Engineer: The target is an HTH gntR-type domain-containing protein: MVPTEGNTVPPRYRYEQIADDLAERIASGEFAPGSKLPSRRELIEHYGVTEPVIDRAMQILRIKGITETLPGVGVFVAE

The starting antibody Fv is: VH: EVQLQQSGAELVKPGASVKLSCKASGYTFTDYFMHWVKQRPGRGLEWIGRINPYPDKAKYNEKFKSKATLTVDKPSSTAYMQLSSLTSEDSAVYYCAREGDWIDVNFDYWGQGTTLTVSS VL: QAVVTQESALTTSPGETVTLTCRSSTGAVTTSNGANWVQEKPDHLFTGLIGGTSNRLPGVPARFSGSLIGNKAALTITGAQTEDEAIYFCALFYSNLWVFGGGTKLTVL

Predicted starting complex, target first:
């Protein structure tokens, strides 16, 4: 088991925590490469947050290349 | 408040190059794609390309691939478009526009435009 | 390359409903074309209205709606106002290329 503690870390915004959580869920294989991610509504419900918070978290994943958007088709885990 | 401030009008000679700028404020620059669009009178709008400022990686309309080069400067939150080998066909107003929606691509905020005149 | 066609001009009156259309030369417009609507006011003042065919951008008045009607994308203004006088562009996505229409000049008299 790898230790997770260390020095005090700065507070993180909720959207950053959600982006990190989704990135870990993707990395763990919960969502396979090339698979479709849950909808905006499903993510809002899962994390218990507002639409802008989900939008900001998912934009981070997209700009980092962790996800890819196909307009009109959906949002996918990058290959 | 999101703002995209573009550089001033340019008057250049055929064969030259020009570098247009788009300074972003009011949001985290590296979190959003930036698009460039050309407007000529009577010709509507033409999509030039977009850049991902996080890894500084661009995609282009094939028509503009040999004409335009998109870059960013992250410290100044500024996107650039260089246009090369200018001709009169490059005379236009050029806009930067931010892409905002991770699900449905949209052009939510636009710069005020930069007028480029290529004159012999 | 695909051509995107819009009405060149339309006239309406305050309080009326007007619909602008956006046609693709390649066939029926579908949600996969991710239709966008953008408003241009004098002097080169561009504002995004609709993305993803029907999704209103934040701050856009509820009287603006996007849809697919027949084989075209459509922007409907329900209860047009005098400040809605503008040029409206649509944009359609084709795999990796955005193509804009020629714009519709809307006059509100």
């Amino acid at each position: 088991m790898v230790p997770t503690e260390g020095n005090t870390v700065p507070p993180r915004y909720r959207y950053e925590q959600i982006a990190d959580d989704l990135a870990e869920r993707i990395a763990s294989g919960e969502f396979a490469p090339g698979s479709k991610l849950p909808s905006r509504r499903e993510l809002i419900e899962h994390y218990g947050v507002t639409e802008p918070v989900i939008d900001r978290a998912m934009q981070i994943l997209r700009i980092k290349g962790i996800t890819e958007t196909l307009p009109g088709v959906g949002v996918f885990v990058a290959e | 408040e999101v703002q995209l401030q573009q550089s001033g009008a340019e008057l250049v000679k055929p064969g030259a190059s020009v570098k247009l700028s788009c300074k972003a404020s009011g949001y985290t620059f590296t979190d959003y794609f930036m698009h460039w669009v050309k407007q000529r009178p009577g010709r509507g709008l033409e999509w030039i390309g977009r850049i991902n400022p996080y890894p500084d990686k661009a995609k282009y309309n094939e028509k503009f691939k040999s004409k335009a080069t998109l870059t960013v400067d992250k410290p100044s939150s500024t996107a650039y478009m260089q246009l090369s080998s200018l001709t009169s066909e490059d005379s236009a107003v050029y806009y930067c526009a931010r892409e905002g929606d991770w699900i449905d691509v949209n052009f939510d905020y636009w710069g005020q435009g930069t007028t480029l005149t290529v004159s012999s | 390359q695909a051509v995107v066609t819009q009405e060149s001009a339309l006239t309406t009156s305050p309080g009326e409903t007007v619909t602008l259309t956006c046609r693709s030369s390649t066939g029926a417009v579908t949600t996969s074309n991710g239709a966008n609507w953008v408003q241009e006011k004098p002097d080169h003042l561009f504002t995004g209205l609709i993305g993803g065919t029907s999704n209103r951008l934040p701050g856009v008045p509820a009287r603006f709606s996007g849809s697919l009607i027949g084989n075209k994308a459509a922007l409907t203004i329900t209860g047009a106002q005098t400040e809605d006088e503008a040029i409206y562009f649509c944009a359609l996505f084709y795999s990796n290329l955005w193509v804009f229409g020629g714009g519709t000049k809307l006059t509100v008299l």

Where does it sit?

Analyst: It covers a helical stretch of the target from D55 to K64, along with helix residue R40, strand residues T69 and V75, and P71 in a loop. Antibody residues carry HC or LC, for heavy or light chain, and are numbered sequentially along each; unprefixed residues are the target's. Every structure and binding effect here is a computer prediction, not a measurement.

Engineer: What does HC E99→D do, in CDR-H3?

Analyst: Predicted binding is far weaker than for the starting design, which stays our reference, the best so far. HC E99 forms a salt bridge with R62. Aspartate keeps the charge but is one carbon shorter, so it may not reach. That is an inference, because the candidate cannot be placed reliably.

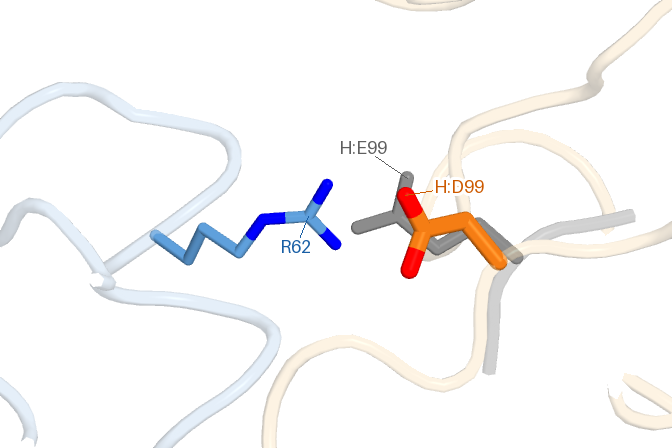
HC E99→D beside target R62, with the old side chain gray, the new one orange and the target blue. In every panel, a dashed line is a polar contact in that particular model; a bond that most other predictions lack is treated as absent in the text.

Engineer: And HC F33→R in CDR-H1, with LC S32→L in CDR-L1?

Analyst: That pair is far inferior by the score. HC F33 lies against R62 and I63, while LC S32 only grazes P71 and G72. No dependable pose emerges afterwards. An arginine facing R62 could be repelled, but the two substitutions' effects cannot be separated.

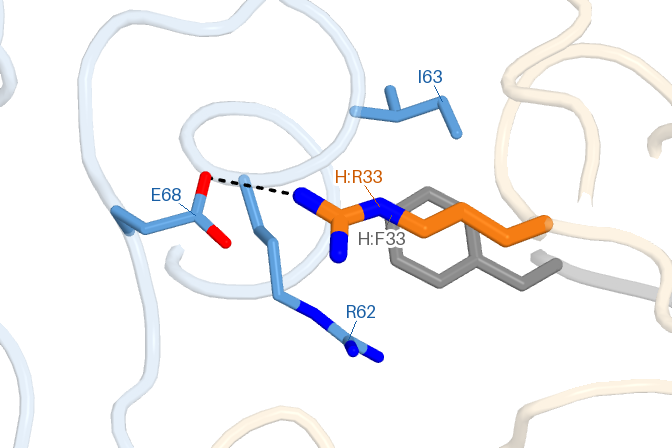
HC F33→R with target R62, I63 and E68.

Engineer: What about HC Y54→N, in CDR-H2?

Analyst: It is much less likely to bind, by the model. The tyrosine rests on I63 and K64, and a small polar asparagine probably cannot cover their hydrocarbon surfaces. Its own contacts are uncertain.

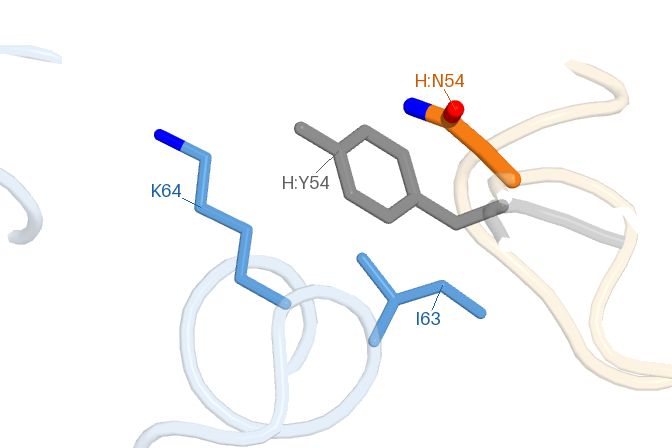
HC Y54→N with target I63 and K64.

Engineer: How does HC T28→A fare, in CDR-H1?

Analyst: Predicted binding is about the same, so the reference stands. Threonine hydrogen-bonds to R56, whereas alanine only brushes it, suggesting that this bond contributes little.

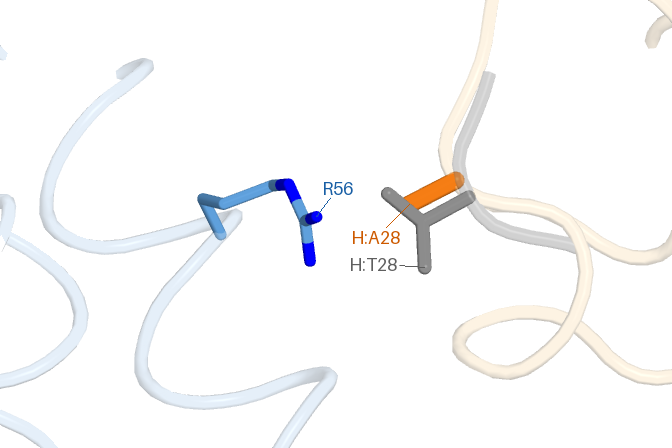
HC T28→A with target R56.

Engineer: And HC Y32→K, in the same loop?

Analyst: It is roughly level by the score and is not kept. The ring's packing against Q59 gives way to faint contact with Q59 and I63, and HC T28 loses its hydrogen bond to R56. Neither interaction appears essential.

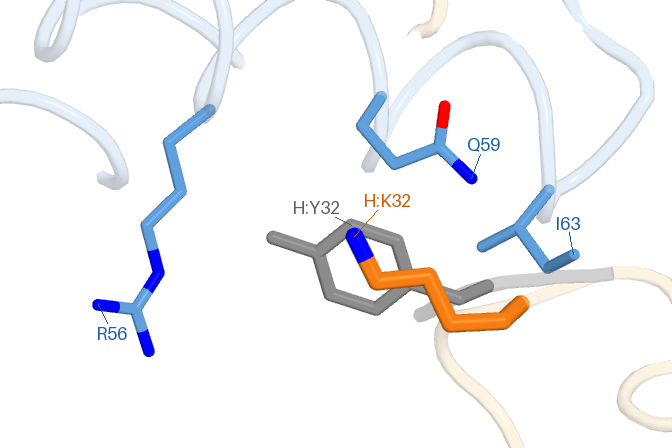
HC Y32→K with target R56, Q59 and I63.

Engineer: Suppose HC Y32→F comes with HC Y54→W?

Analyst: Together they are expected neither to help nor to hurt, and neither carries forward. HC F32 only skims Q59 and I63, while HC W54 covers I63 and K64 as the tyrosine does. Set beside the asparagine result, this suggests that a large aromatic face matters at HC 54.

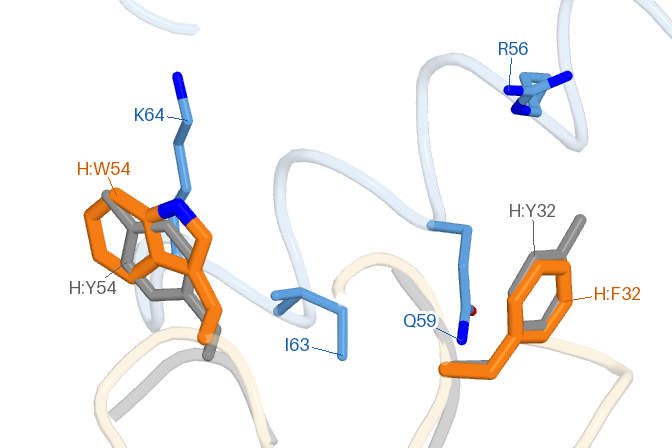
HC Y54→W and HC Y32→F with target R56, Q59, I63 and K64.

Engineer: What of HC T30→I, in CDR-H1?

Analyst: Predicted binding hardly moves. Both side chains sit at the very edge of contact with I63, so the added hydrophobic surface probably has little to settle against.

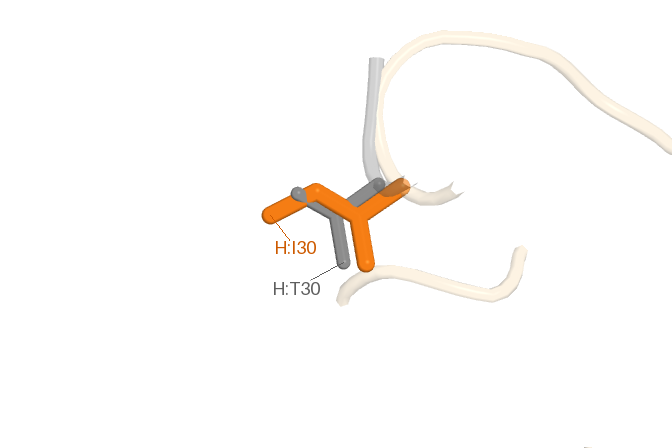
HC T30→I, with no target residue near enough to draw.

Engineer: And HC N52→D, in CDR-H2?

Analyst: This is predicted to weaken binding greatly. The asparagine nestles against I63 and hydrogen-bonds to its backbone. Aspartate has a similar shape, but adds a charge and lacks the amide's hydrogen-bond donor. Either could matter, though there is no trustworthy pose to show which.

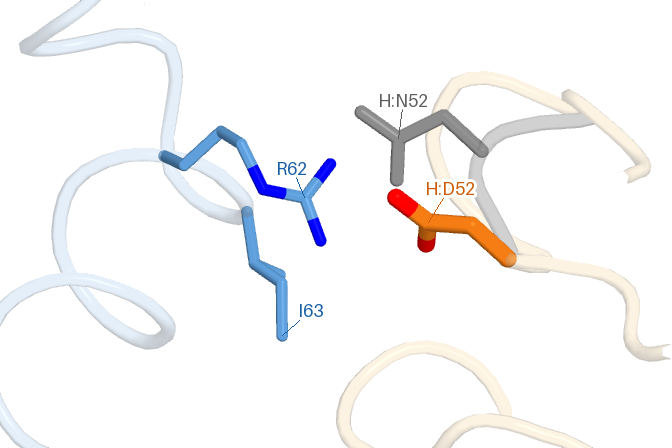
HC N52→D with target R62 and I63.

Engineer: What about HC N52→F?

Analyst: It too is far inferior by the score, and its placement is uncertain. Phenylalanine cannot make the side-chain hydrogen bond to the I63 backbone, and its ring may be too bulky here.

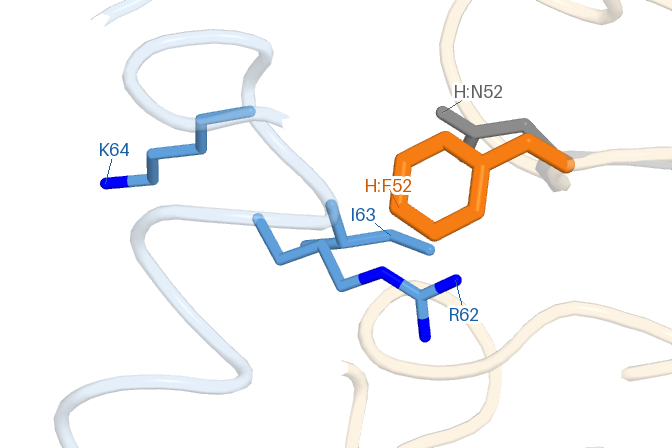
HC N52→F laid onto the reference pose, with target R62, I63 and K64.

Engineer: How does HC Y32→D compare?

Analyst: Predicted binding is weaker, and the model finds no convincing arrangement. Losing the tyrosine's packing against Q59 seems an insufficient reason, since lysine and phenylalanine also loosen it. The negative charge, next to HC D31, may be the problem.

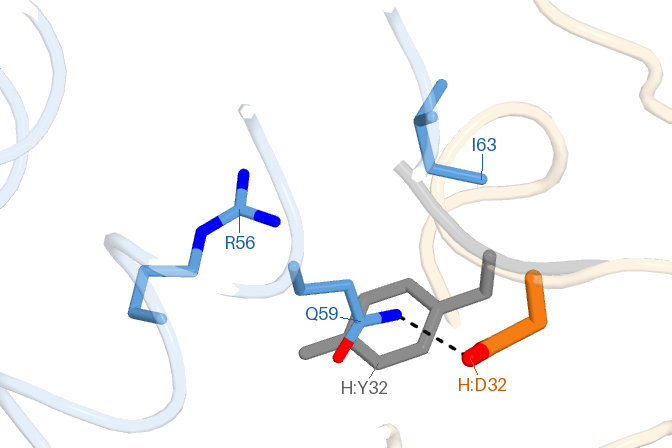
HC Y32→D with target R56, Q59 and I63.

Engineer: And HC T28→N?

Analyst: It is about as likely to bind, by the model. The hydrogen bond to R56 disappears and asparagine finds no lasting contact, again suggesting a dispensable bond. The starting design remains the reference.

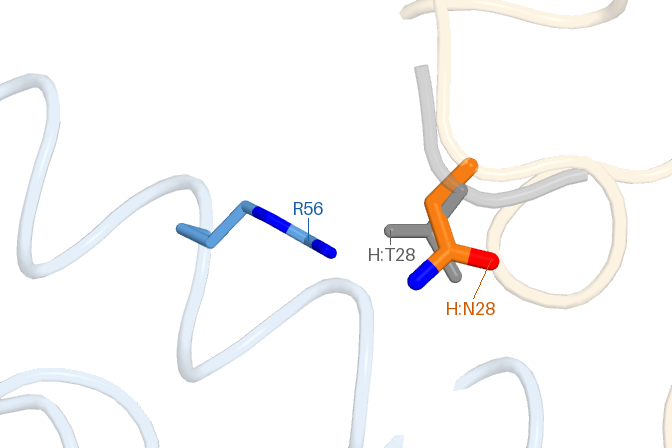
HC T28→N with target R56.

Engineer: What happens with HC W102→Y and HC V105→L, both in CDR-H3?

Analyst: Predicted binding is far stronger, and this candidate becomes the reference. HC W102 packs against R40, D55, M58 and V75 and hydrogen-bonds to D55. Tyrosine gives up that bond and the R40 contact, keeps the other packing and adds Q59. The backbone hydrogen bond to T69 persists. At HC 105, valine meets P71, while the longer leucine also reaches T69. A smaller ring may fit better, and leucine may fill spare room, but neither substitution can be credited alone.

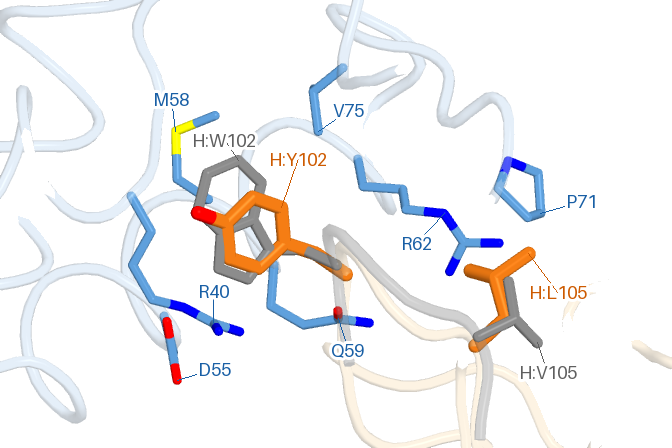
HC W102→Y and HC V105→L with target R40, D55, M58, Q59, R62, P71 and V75.

Engineer: On that reference, what does LC F93→Y do, in CDR-L3?

Analyst: It is expected to help, and it joins the reference. Both rings lie against P71, and the added hydroxyl shows no new bond to the target, so the contacts do not explain the gain.

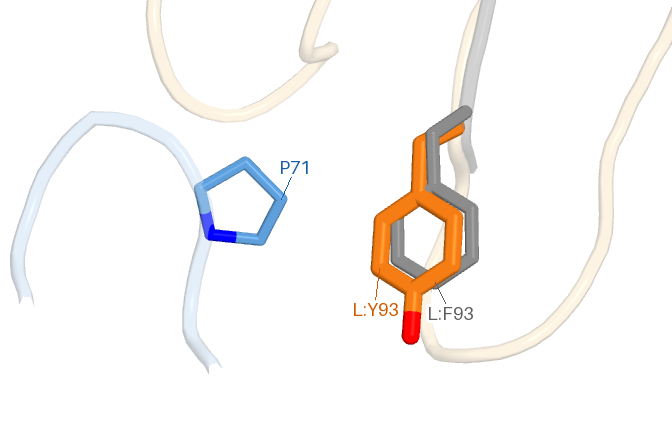
LC F93→Y with target P71.

Engineer: And LC G34→S, in CDR-L1?

Analyst: The candidate is superior by the score and becomes the reference. Glycine scarcely reaches P71, whereas serine packs against it, and nearby LC S32 gains a hydrogen bond to the P71 backbone. A small side chain may both fill a gap and steady the loop.

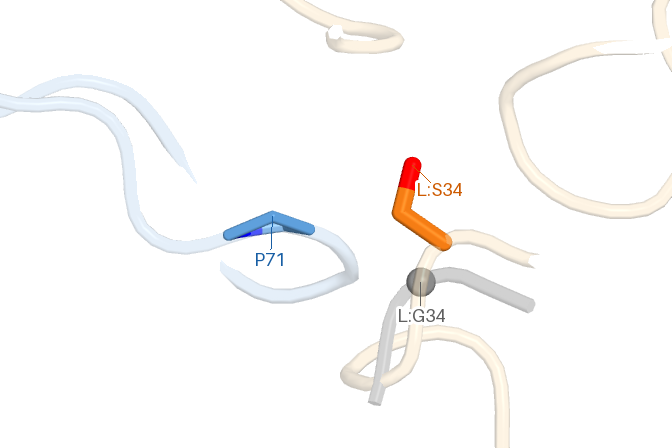
LC G34→S with target P71.

Engineer: What about HC N52→Q?

Analyst: It is expected to hurt badly, so the reference stands. Glutamine retains both the packing against I63 and the hydrogen bond to its backbone, but its neighbours change: HC Y54 loses I63, HC P53 meets it, and HC P55 meets K64. The extra carbon may preserve the bond at the cost of displacing the loop.

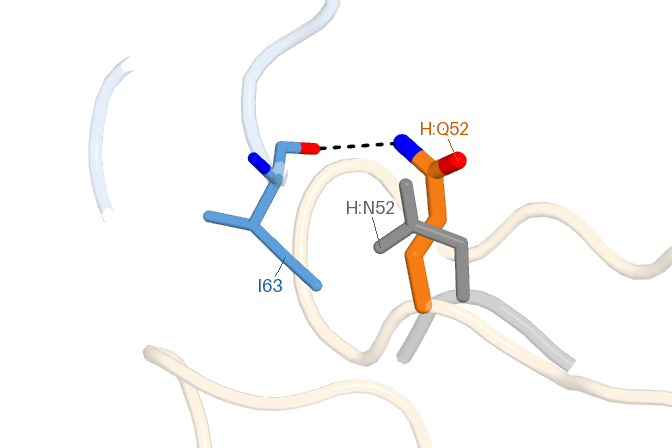
HC N52→Q with target I63.

Engineer: Which design is best overall?

Analyst: The one carrying HC W102→Y, HC V105→L, LC F93→Y and LC G34→S. Its predicted binding is far stronger than the starting design's, and its interface is modelled with confidence. Its sequence is: VH: EVQLQQSGAELVKPGASVKLSCKASGYTFTDYFMHWVKQRPGRGLEWIGRINPYPDKAKYNEKFKSKATLTVDKPSSTAYMQLSSLTSEDSAVYYCAREGDYIDLNFDYWGQGTTLTVSS VL: QAVVTQESALTTSPGETVTLTCRSSTGAVTTSNSANWVQEKPDHLFTGLIGGTSNRLPGVPARFSGSLIGNKAALTITGAQTEDEAIYFCALYYSNLWVFGGGTKLTVL

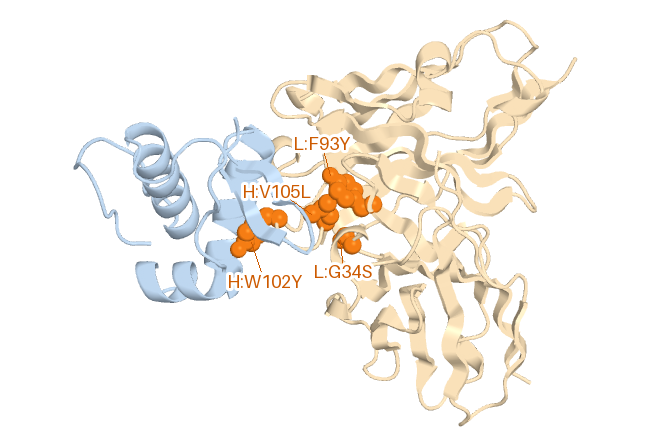
The whole final complex, with the target pale blue, the binder pale orange and side chains that differ from the start as orange spheres.

Engineer: So what does this target want from a binder?

Analyst: The predictions favor acidic partners for its arginines: HC E99 for R62, where aspartate seems too short, and HC D31 for R56 and HC D101 for R40, though no candidate varies those two. Around I63 and K64, they favor asparagine at HC 52 and a large aromatic at HC 54, with HC F33 alongside.

They also favor HC Y102 against D55, M58 and V75, paired with HC L105 against T69 and P71. That proline is best served by tyrosine at LC 93 and serine at LC 34, with LC S32 bonding to its backbone.

HC 28 and HC 30 look tolerant, as does HC 32 apart from aspartate. The predictions argue against shortening HC E99, putting a small polar residue at HC 54, combining HC R33 with LC L32, or giving HC 52 charge, bulk or extra length.